Designing a minibinder against a DUF4417 protein

The target is a DUF4417 domain-containing protein from Oscillospiraceae.

Target sequence: MTEENYNYRTSQSLLRNQFPGKGKLQIPIIPKFQEKPGDFDDLLLIGFDKTHLEDQNHLDRMVHFFLYDYRFERVWKNPASDIEKLSRYRAVLSPDFSMYLEMAPVMQLYNVFRNRWCGAYWASKGIRVIPTVNWGDESSFDFCFDGIEKGSVVAVSTYMASAHDNRQDQKEWFMAGYNEMLRRIEPEKIICYNMPFPEMQGNIIYVDYERSSWKYMSYERSF

Starting minibinder: SELEIKMRVADRYTEVLGSLKTPEERNELFEVLDEVEDNIGKFESMEEFYEEILKAIDEFAEERQ

Folding the sequences together gives this model.
């Protein structure tokens, strides 16, 4: 075994164990978000893919990851590369790596781990972080709410469940996980990207999808 | 496999996006990819979808050389 092999095997890019975790699985804990005055006044989001170092106009938005995973996989693979950019924005939502009903449970668990690890990493760099909560099938409820302190501010999105030709079973799936989130986390506030369903309980902060969209942002910059 | 193509897409996306110098260039890439994503319903599998995304990224990059 060479010194290079030892350095690789002990690296944090491989081990990912530097942050406090919960339980046997040691899912990293994202520190509780500390609200500042105005954080949620007419809140808009900005997609991670649309953030850039030259941005002068949207720094009061919070960064979201309600995107296809390929647009943000680099935050896991190369976590240091986006720190300067992300630090400029009001806050950053933790990255919601995909969780599908058909996905093997261990892959769902891995994606929850990556979500919490990235959030904890950004928090360790002084970035204000809000955990994004997502879920797969009911078996994911054993772990998909871990790494979030009770009473935290959290984020969810109804976009994928409502914006496409979604069937009643998609809404039922969303609501099952949402209601379990309320029971397990008891969140202080819930950022909801896109229109909440009428059945959603809790202290919801609605964020309009269209006003947060890139096309709307581009229109605003022209003035 | 689906996993392999998904990782290749993420790597290629990051590479090509990082090579673009202006907001206008980045917007052009975003519009191309948004169109493929908006048409996700026409693909028979996620593997086919990721193959089309990768193709769009590669074609975008070739046109700019």
């Amino acid at each position: 075994m060479t010194e290079e092999n030892y350095n690789y095997r002990t690296s944090q890019s491989l081990l990912r164990n530097q942050f406090p975790g919960k339980g046997k699985l040691q899912i990293p804990i994202i520190p509780k978000f500390q609200e500042k005055p105005g954080d949620f006044d007419d809140l808009l989001l900005i997609g991670f893919d649309k953030t850039h170092l030259e941005d002068q106009n949207h720094l009061d938005r919070m960064v979201h990851f309600f995107l296809y995973d390929y647009r943000f996989e680099r935050v896991w693979k190369n976590p240091a590369s986006d720190i300067e950019k992300l630090s400029r924005y009001r806050a950053v939502l933790s990255p919601d790596f995909s969780m599908y009903l058909e996905m093997a449970p261990v892959m769902q668990l891995y994606n929850v781990f990556r979500n919490r690890w990235c959030g904890a990493y950004w928090a360790s760099k002084g970035i204000r972080v809000i955990p994004t909560v997502n879920w797969g099938d009911e078996s994911s409820f054993d772990f998909c709410f871990d790494g979030i302190e009770k009473g935290s501010v959290v984020a969810v999105s109804t976009y994928m469940a409502s914006a496409h030709d979604n069937r009643q079973d998609q809404k039922e799936w969303f609501m099952a996980g949402y209601n379990e989130m309320l029971r397990r986390i008891e969140p202080e506030k819930i950022i909801c990207y896109n229109m909440p369903f009428p059945e959603m309980q809790g202290n919801i902060i609605y964020v309009d999808y269209e006003r947060s969209s890139w096309k709307y942002m581009s229109y605003e910059r022209s003035f | 496999s689906e996993l392999e193509i998904k990782m290749r897409v993420a790597d290629r996306y990051t590479e090509v996006l990082g090579s673009l110098k202006t907001p206008e260039e980045r917007n052009e890439l975003f519009e191309v990819l948004d169109e493929v994503e908006d048409n996700i319903g026409k693909f028979e599998s996620m593997e086919e979808f990721y193959e089309e995304i990768l193709k769009a990224i590669d074609e975008f990059a070739e046109e700019r050389q």

Every structure and outcome here comes from a model's prediction, not from an experiment.

Problem: Does F49Y, in the binder's third helix, tend to improve or spoil predicted binding?

Solution: It spoils it badly, so the starting design remains the parent sequence. Phe49 rests against target Tyr68, whereas tyrosine only grazes Tyr68 and Tyr70. Binder Leu33 and Glu37 also lose hold of Tyr70, though Phe30 gains contact with target Trp214. The added hydroxyl may fit poorly in this aromatic patch.

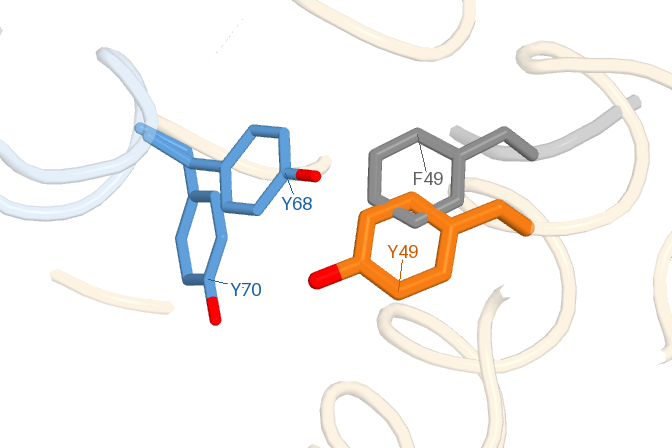
F49Y beside target Tyr68 and Tyr70, with the old side chain gray, the new one orange and target residues blue. Each close-up shows one of several predicted models, with close polar atoms joined by dashes; the text counts only contacts that most of the models share.

Problem: Would R26S/E37L, both in the second helix, be preferred over the parent sequence?

Solution: No, the parent is predicted to bind far better. Arg26 forms a salt bridge with target Glu54. Glu37 lies against target Tyr68 and Tyr70, hydrogen bonds to Tyr70 and pairs with Arg71. The variant cannot be placed reliably on the target. Losing these charged partners is a plausible cause, but neither swap can be blamed alone.

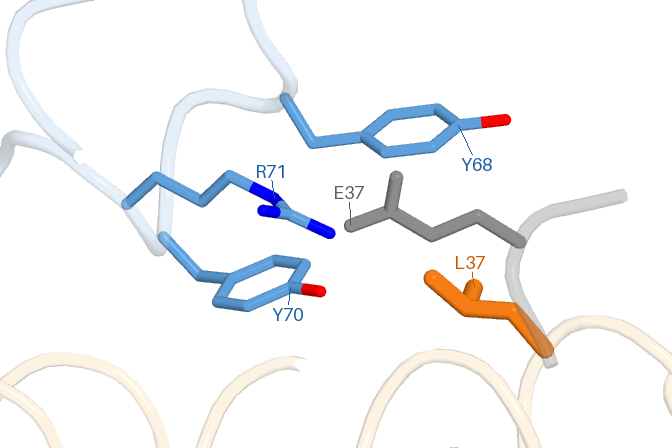
E37L with target Tyr68, Tyr70 and Arg71.

Problem: Does L33I/D34N, in the middle of the second helix, make a better or a worse binder?

Solution: A much worse one, by prediction. Leu33 sits against target Tyr70, while isoleucine meets Arg71 instead. Asp34's salt bridge to Arg71 becomes a neutral hydrogen bond with asparagine. Both swaps look conservative, yet one changes a nonpolar contact and the other removes a charge pair, and either could be costly.

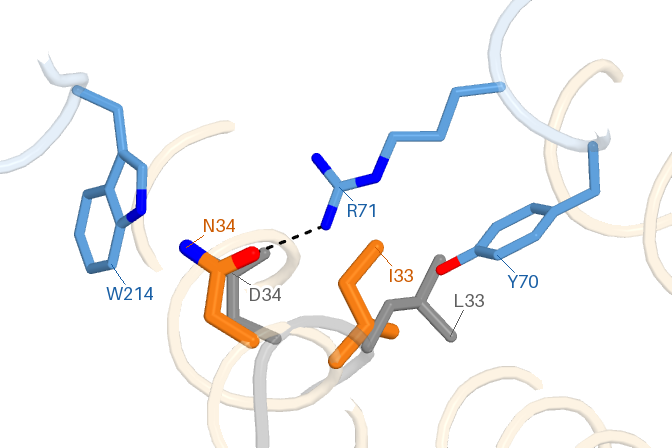
L33I/D34N with target Tyr70, Arg71 and Trp214.

Problem: Is the F30N variant, changed in the second helix, a stronger or a weaker binder than the parent?

Solution: A stronger one in the model, and it becomes the parent sequence. Phe30 leans on target Asp49 and Lys50. Asn30 hydrogen bonds to the backbone of Asp49, and its own backbone bonds to target Arg71. Binder Pro23 also settles against target His52. A small amide seems to suit these charged surroundings better than a large ring.

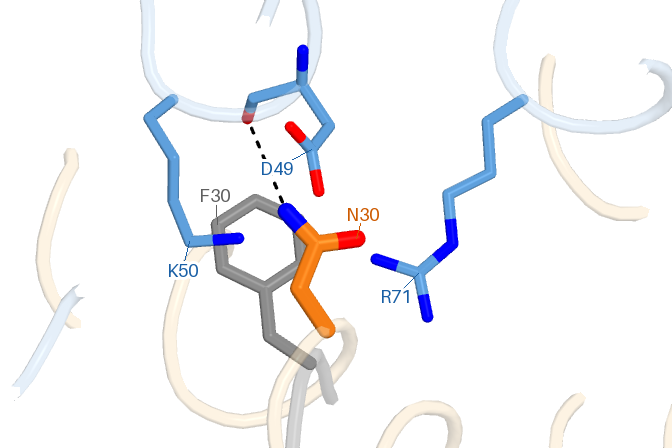
F30N with target Asp49, Lys50 and Arg71.

Problem: How does N30Y, at that same position, rate as a modification?

Solution: Very harmful, the prediction says, so Asn30 stays. Tyrosine keeps a hydrogen bond to the backbone of target Asp49 and lies against Asp49 and Lys50, much as phenylalanine does. The backbone bond to Arg71 disappears, as does binder Pro23's contact with His52. Since both rings do worse than asparagine, compactness probably matters beyond the Asp49 bond.

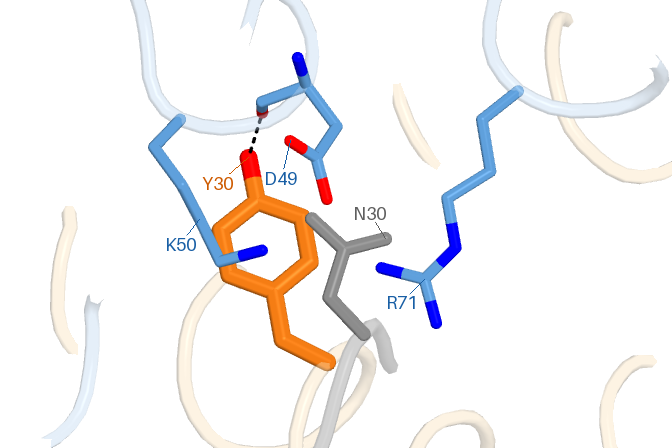
N30Y with target Asp49, Lys50 and Arg71.

Problem: Does L17Y, in the first helix, tend to improve or spoil binding?

Solution: It improves predicted binding, and Tyr17 joins Asn30 in the parent sequence. Leu17 only brushes target Arg74. Tyrosine reaches target Asp49, resting against it and hydrogen bonding to its backbone. A longer side chain with a polar tip appears to put an underused position to work.

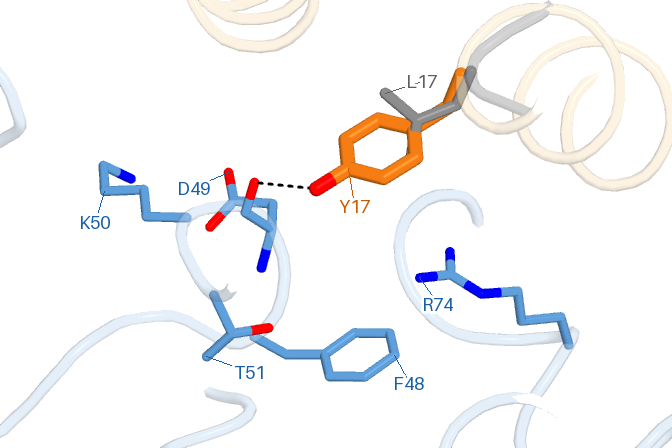
L17Y with target Asp49, Arg74 and nearby residues.

Problem: Would K6P, early in the first helix, be preferred over the parent sequence?

Solution: No, the two are expected to bind about equally, and Lys6 stays. Its initial salt bridge with target Asp69 is only a faint touch in this parent. Proline makes no lasting contact, and binder Tyr17 stops resting on target Asp49. Proline usually disrupts helices, but may be tolerated this near the chain's start, where the lysine apparently adds little.

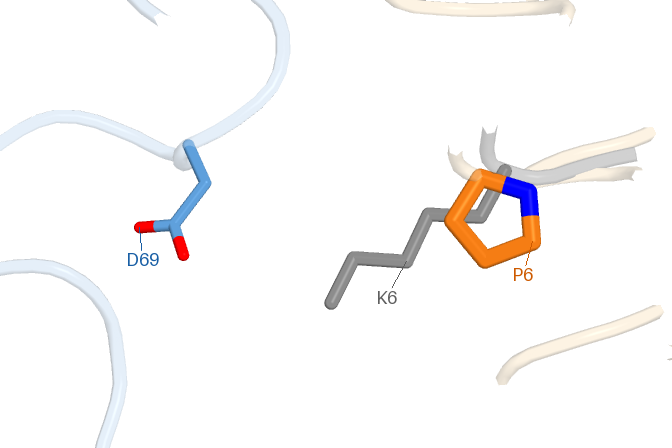
K6P with target Asp69.

Problem: Does N27Y, in the second helix, make a better or a worse binder?

Solution: A worse one, as modelled. Asn27 sits against target Trp214, while tyrosine lies against Lys50 and Arg221 instead. Binder Tyr17 also loses its packing on target Asp49. The larger ring finds new neighbors, but they seem not to repay what is lost.

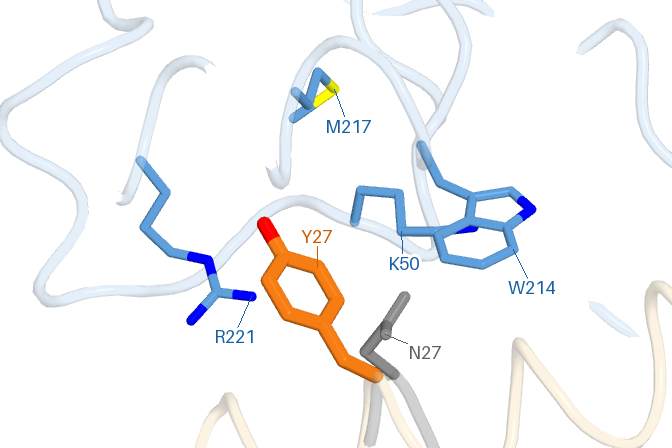
N27Y with target Lys50, Trp214, Met217 and Arg221.

Problem: Is the L33Y variant, changed in the second helix, a stronger or a weaker binder than the parent?

Solution: A far weaker one, according to the prediction. Leu33 provides a nonpolar surface for target Tyr70, and with tyrosine there the model finds no dependable arrangement of the complex. There are no new contacts to inspect, but a bulky, polar-tipped ring may not fit leucine's space.

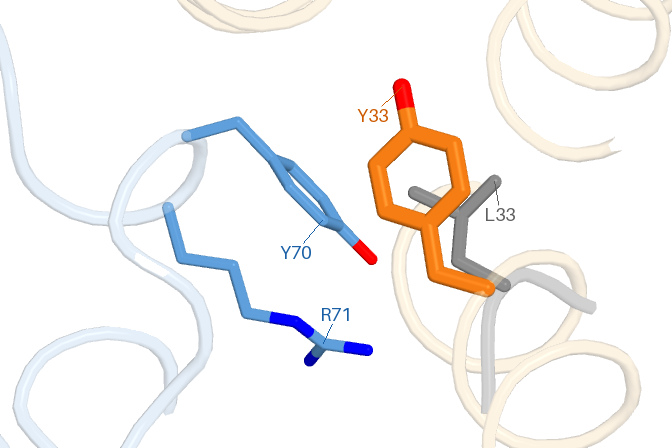
L33Y with target Tyr70 and Arg71.

Problem: How does Y17D, in the first helix, rate as a modification?

Solution: Harmful to predicted binding, so Tyr17 stays. Aspartate gives up tyrosine's packing and hydrogen bond at target Asp49 for a salt bridge with Arg74. Binder Arg26 and Glu31 gain contacts with target Thr51 and Trp214, but Asn30 loses Arg71, and binder Asp34 comes close to the like-charged Asp49. The new salt bridge apparently cannot offset these costs.

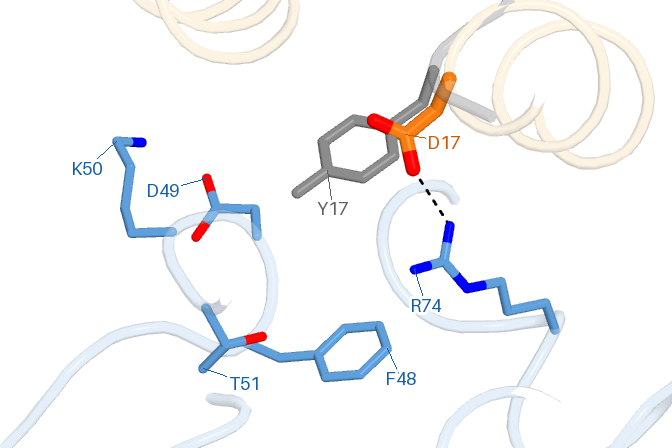
Y17D with target Asp49, Arg74 and nearby residues.

Problem: Does P23K, near the start of the second helix, tend to improve or spoil binding?

Solution: It tends to spoil it in the model. Both proline and lysine rest against target His52. Binder Glu31 gains a hydrogen bond to target Trp214, while Tyr17 loses its packing on Asp49. These contacts do not clearly explain the decline, though proline's rigidity may help set the start of the helix.

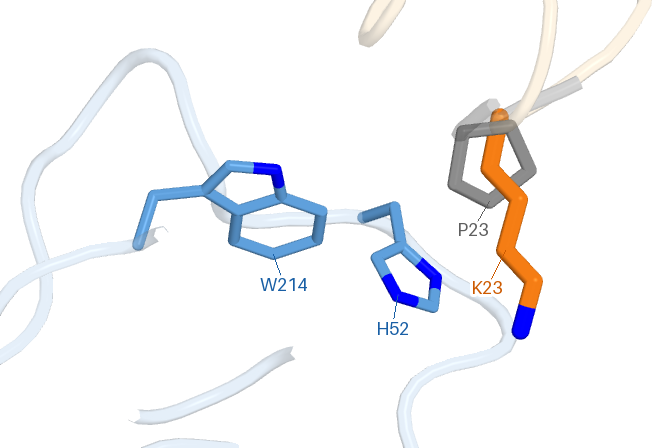
P23K with target His52 and Trp214.

Problem: Would V9A/G18E, both in the first helix, be preferred over the parent sequence?

Solution: Yes, it is predicted to bind better, and both swaps are carried forward. Val9 sits against target Tyr70, which the smaller alanine hardly reaches. Gly18 has no lasting contact, whereas glutamate forms a salt bridge with target Arg74 without displacing Tyr17. That pairing is an appealing explanation, but both new residues also favor helices, and their contributions cannot be separated.

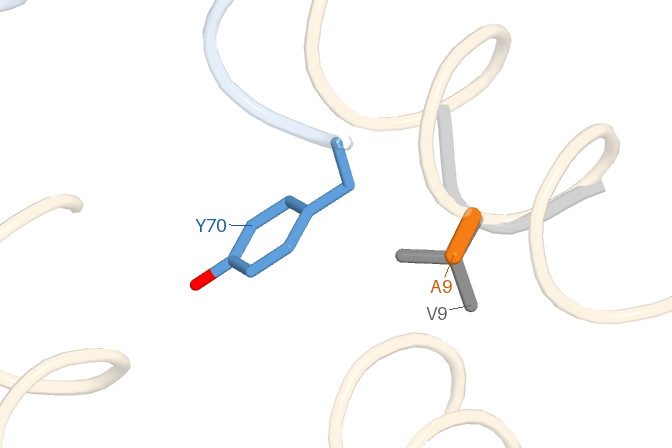
V9A with target Tyr70.

Problem: Does Y13I, in the middle of the first helix, make a better or a worse binder?

Solution: A much worse one, by prediction. Tyr13 spans target Tyr70 and Arg71, while isoleucine reaches only Tyr70. Binder Asn30 and Leu33 make new contacts with Arg71, and Asn30 meets Lys50, but Tyr17 and Asn30 stop packing on Asp49 and Glu18 loses its salt bridge. The broad ring seems to hold the neighboring contacts in register.

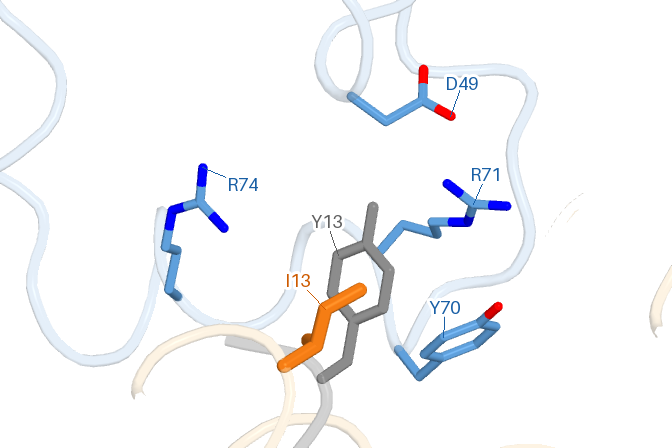
Y13I with target Asp49, Tyr70, Arg71 and Arg74.

Problem: Is the I53Y variant, changed in the third helix, a stronger or a weaker binder than the parent?

Solution: It is expected to be far weaker. Ile53 is another nonpolar partner of target Tyr70, and the tyrosine variant yields no trustworthy bound structure. As at position 33, crowding is a reasonable guess, either against the target or among the binder's own helices.

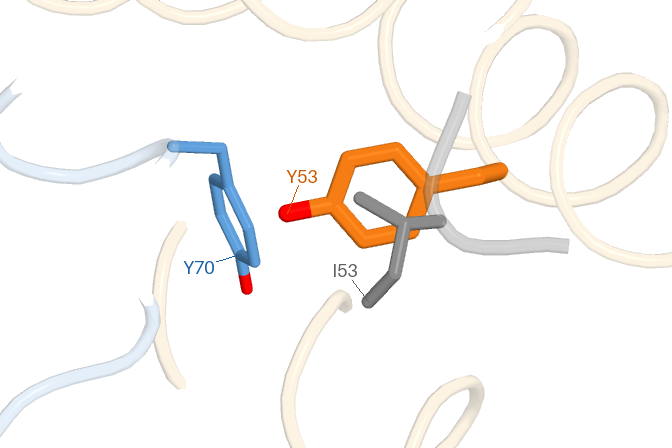
I53Y with target Tyr70.

Problem: How does E18N/E24R, spanning the first two helices, rate as a modification?

Solution: Harmful, as computed. Asparagine keeps only a faint touch of target Arg74 where Glu18 makes a salt bridge. Glu24 grazes target Trp214, and arginine there has no stable partner, although binder Glu31 gains contact with Trp214. The result fits a useful charge pair at position 18, but E24R could share the blame.

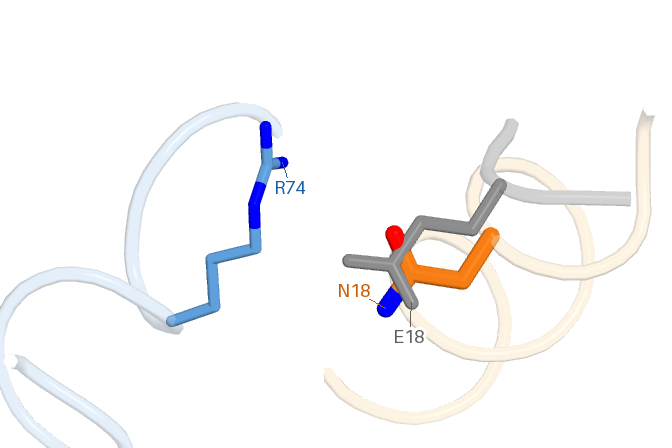
E18N with target Arg74.

Problem: Does A10M/L33M, in the first and second helices, tend to improve or spoil binding?

Solution: It spoils predicted binding badly. Met10 meets target Tyr70 and Glu73 just as alanine does, and Met33 keeps leucine's contact with Tyr70 while adding Arg71. However, binder Lys6 loses the salt bridge it has with target Asp69 in this parent, and Asn30 stops packing on Arg71. The longer side chains may push the surfaces apart, though neither is tested alone.

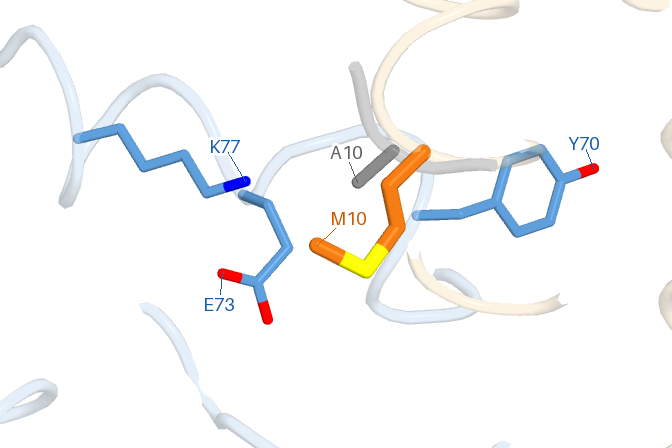
A10M with target Tyr70, Glu73 and Lys77.

The best design overall carries V9A/L17Y/G18E/F30N and is predicted to bind far better than the starting design, with a confidently modelled interface.

Final sequence: SELEIKMRAADRYTEVYESLKTPEERNELNEVLDEVEDNIGKFESMEEFYEEILKAIDEFAEERQ

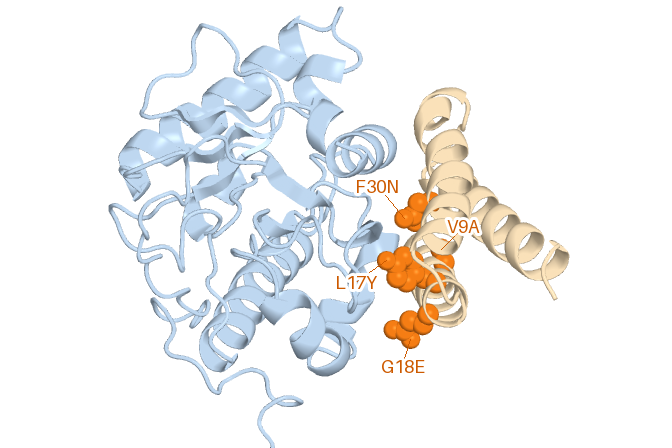
The final complex, with the target pale blue, the binder pale orange and the side chains that differ from the start as orange spheres.

The predictions favor a close fit around target Tyr68, Tyr70 and Arg71. The binder supplies nonpolar side chains at Ala10, Leu33, Ile40, Phe49 and Ile53, with the ring of Tyr13 spanning Tyr70 and Arg71. Tyrosine at 33, 49 or 53 is strongly disfavored, as is isoleucine at 13, and every variant that replaces Leu33 does much worse.

Around this center, the predictions favor acidic binder residues facing the target's positive charges: Asp34 and Glu37 for Arg71, Glu18 for Arg74 and Asp11 for Lys77. The evidence for the first three comes from paired swaps, and Asp11 is untested.

At target Asp49, the favored partners bond to its backbone, using a long tyrosine from binder position 17 and a compact asparagine from position 30. Pro23 and Asn27 are worth keeping beside target His52 and Trp214. The predictions argue against aromatic rings at 27 or 30, and against trading Tyr17's reach for a salt bridge.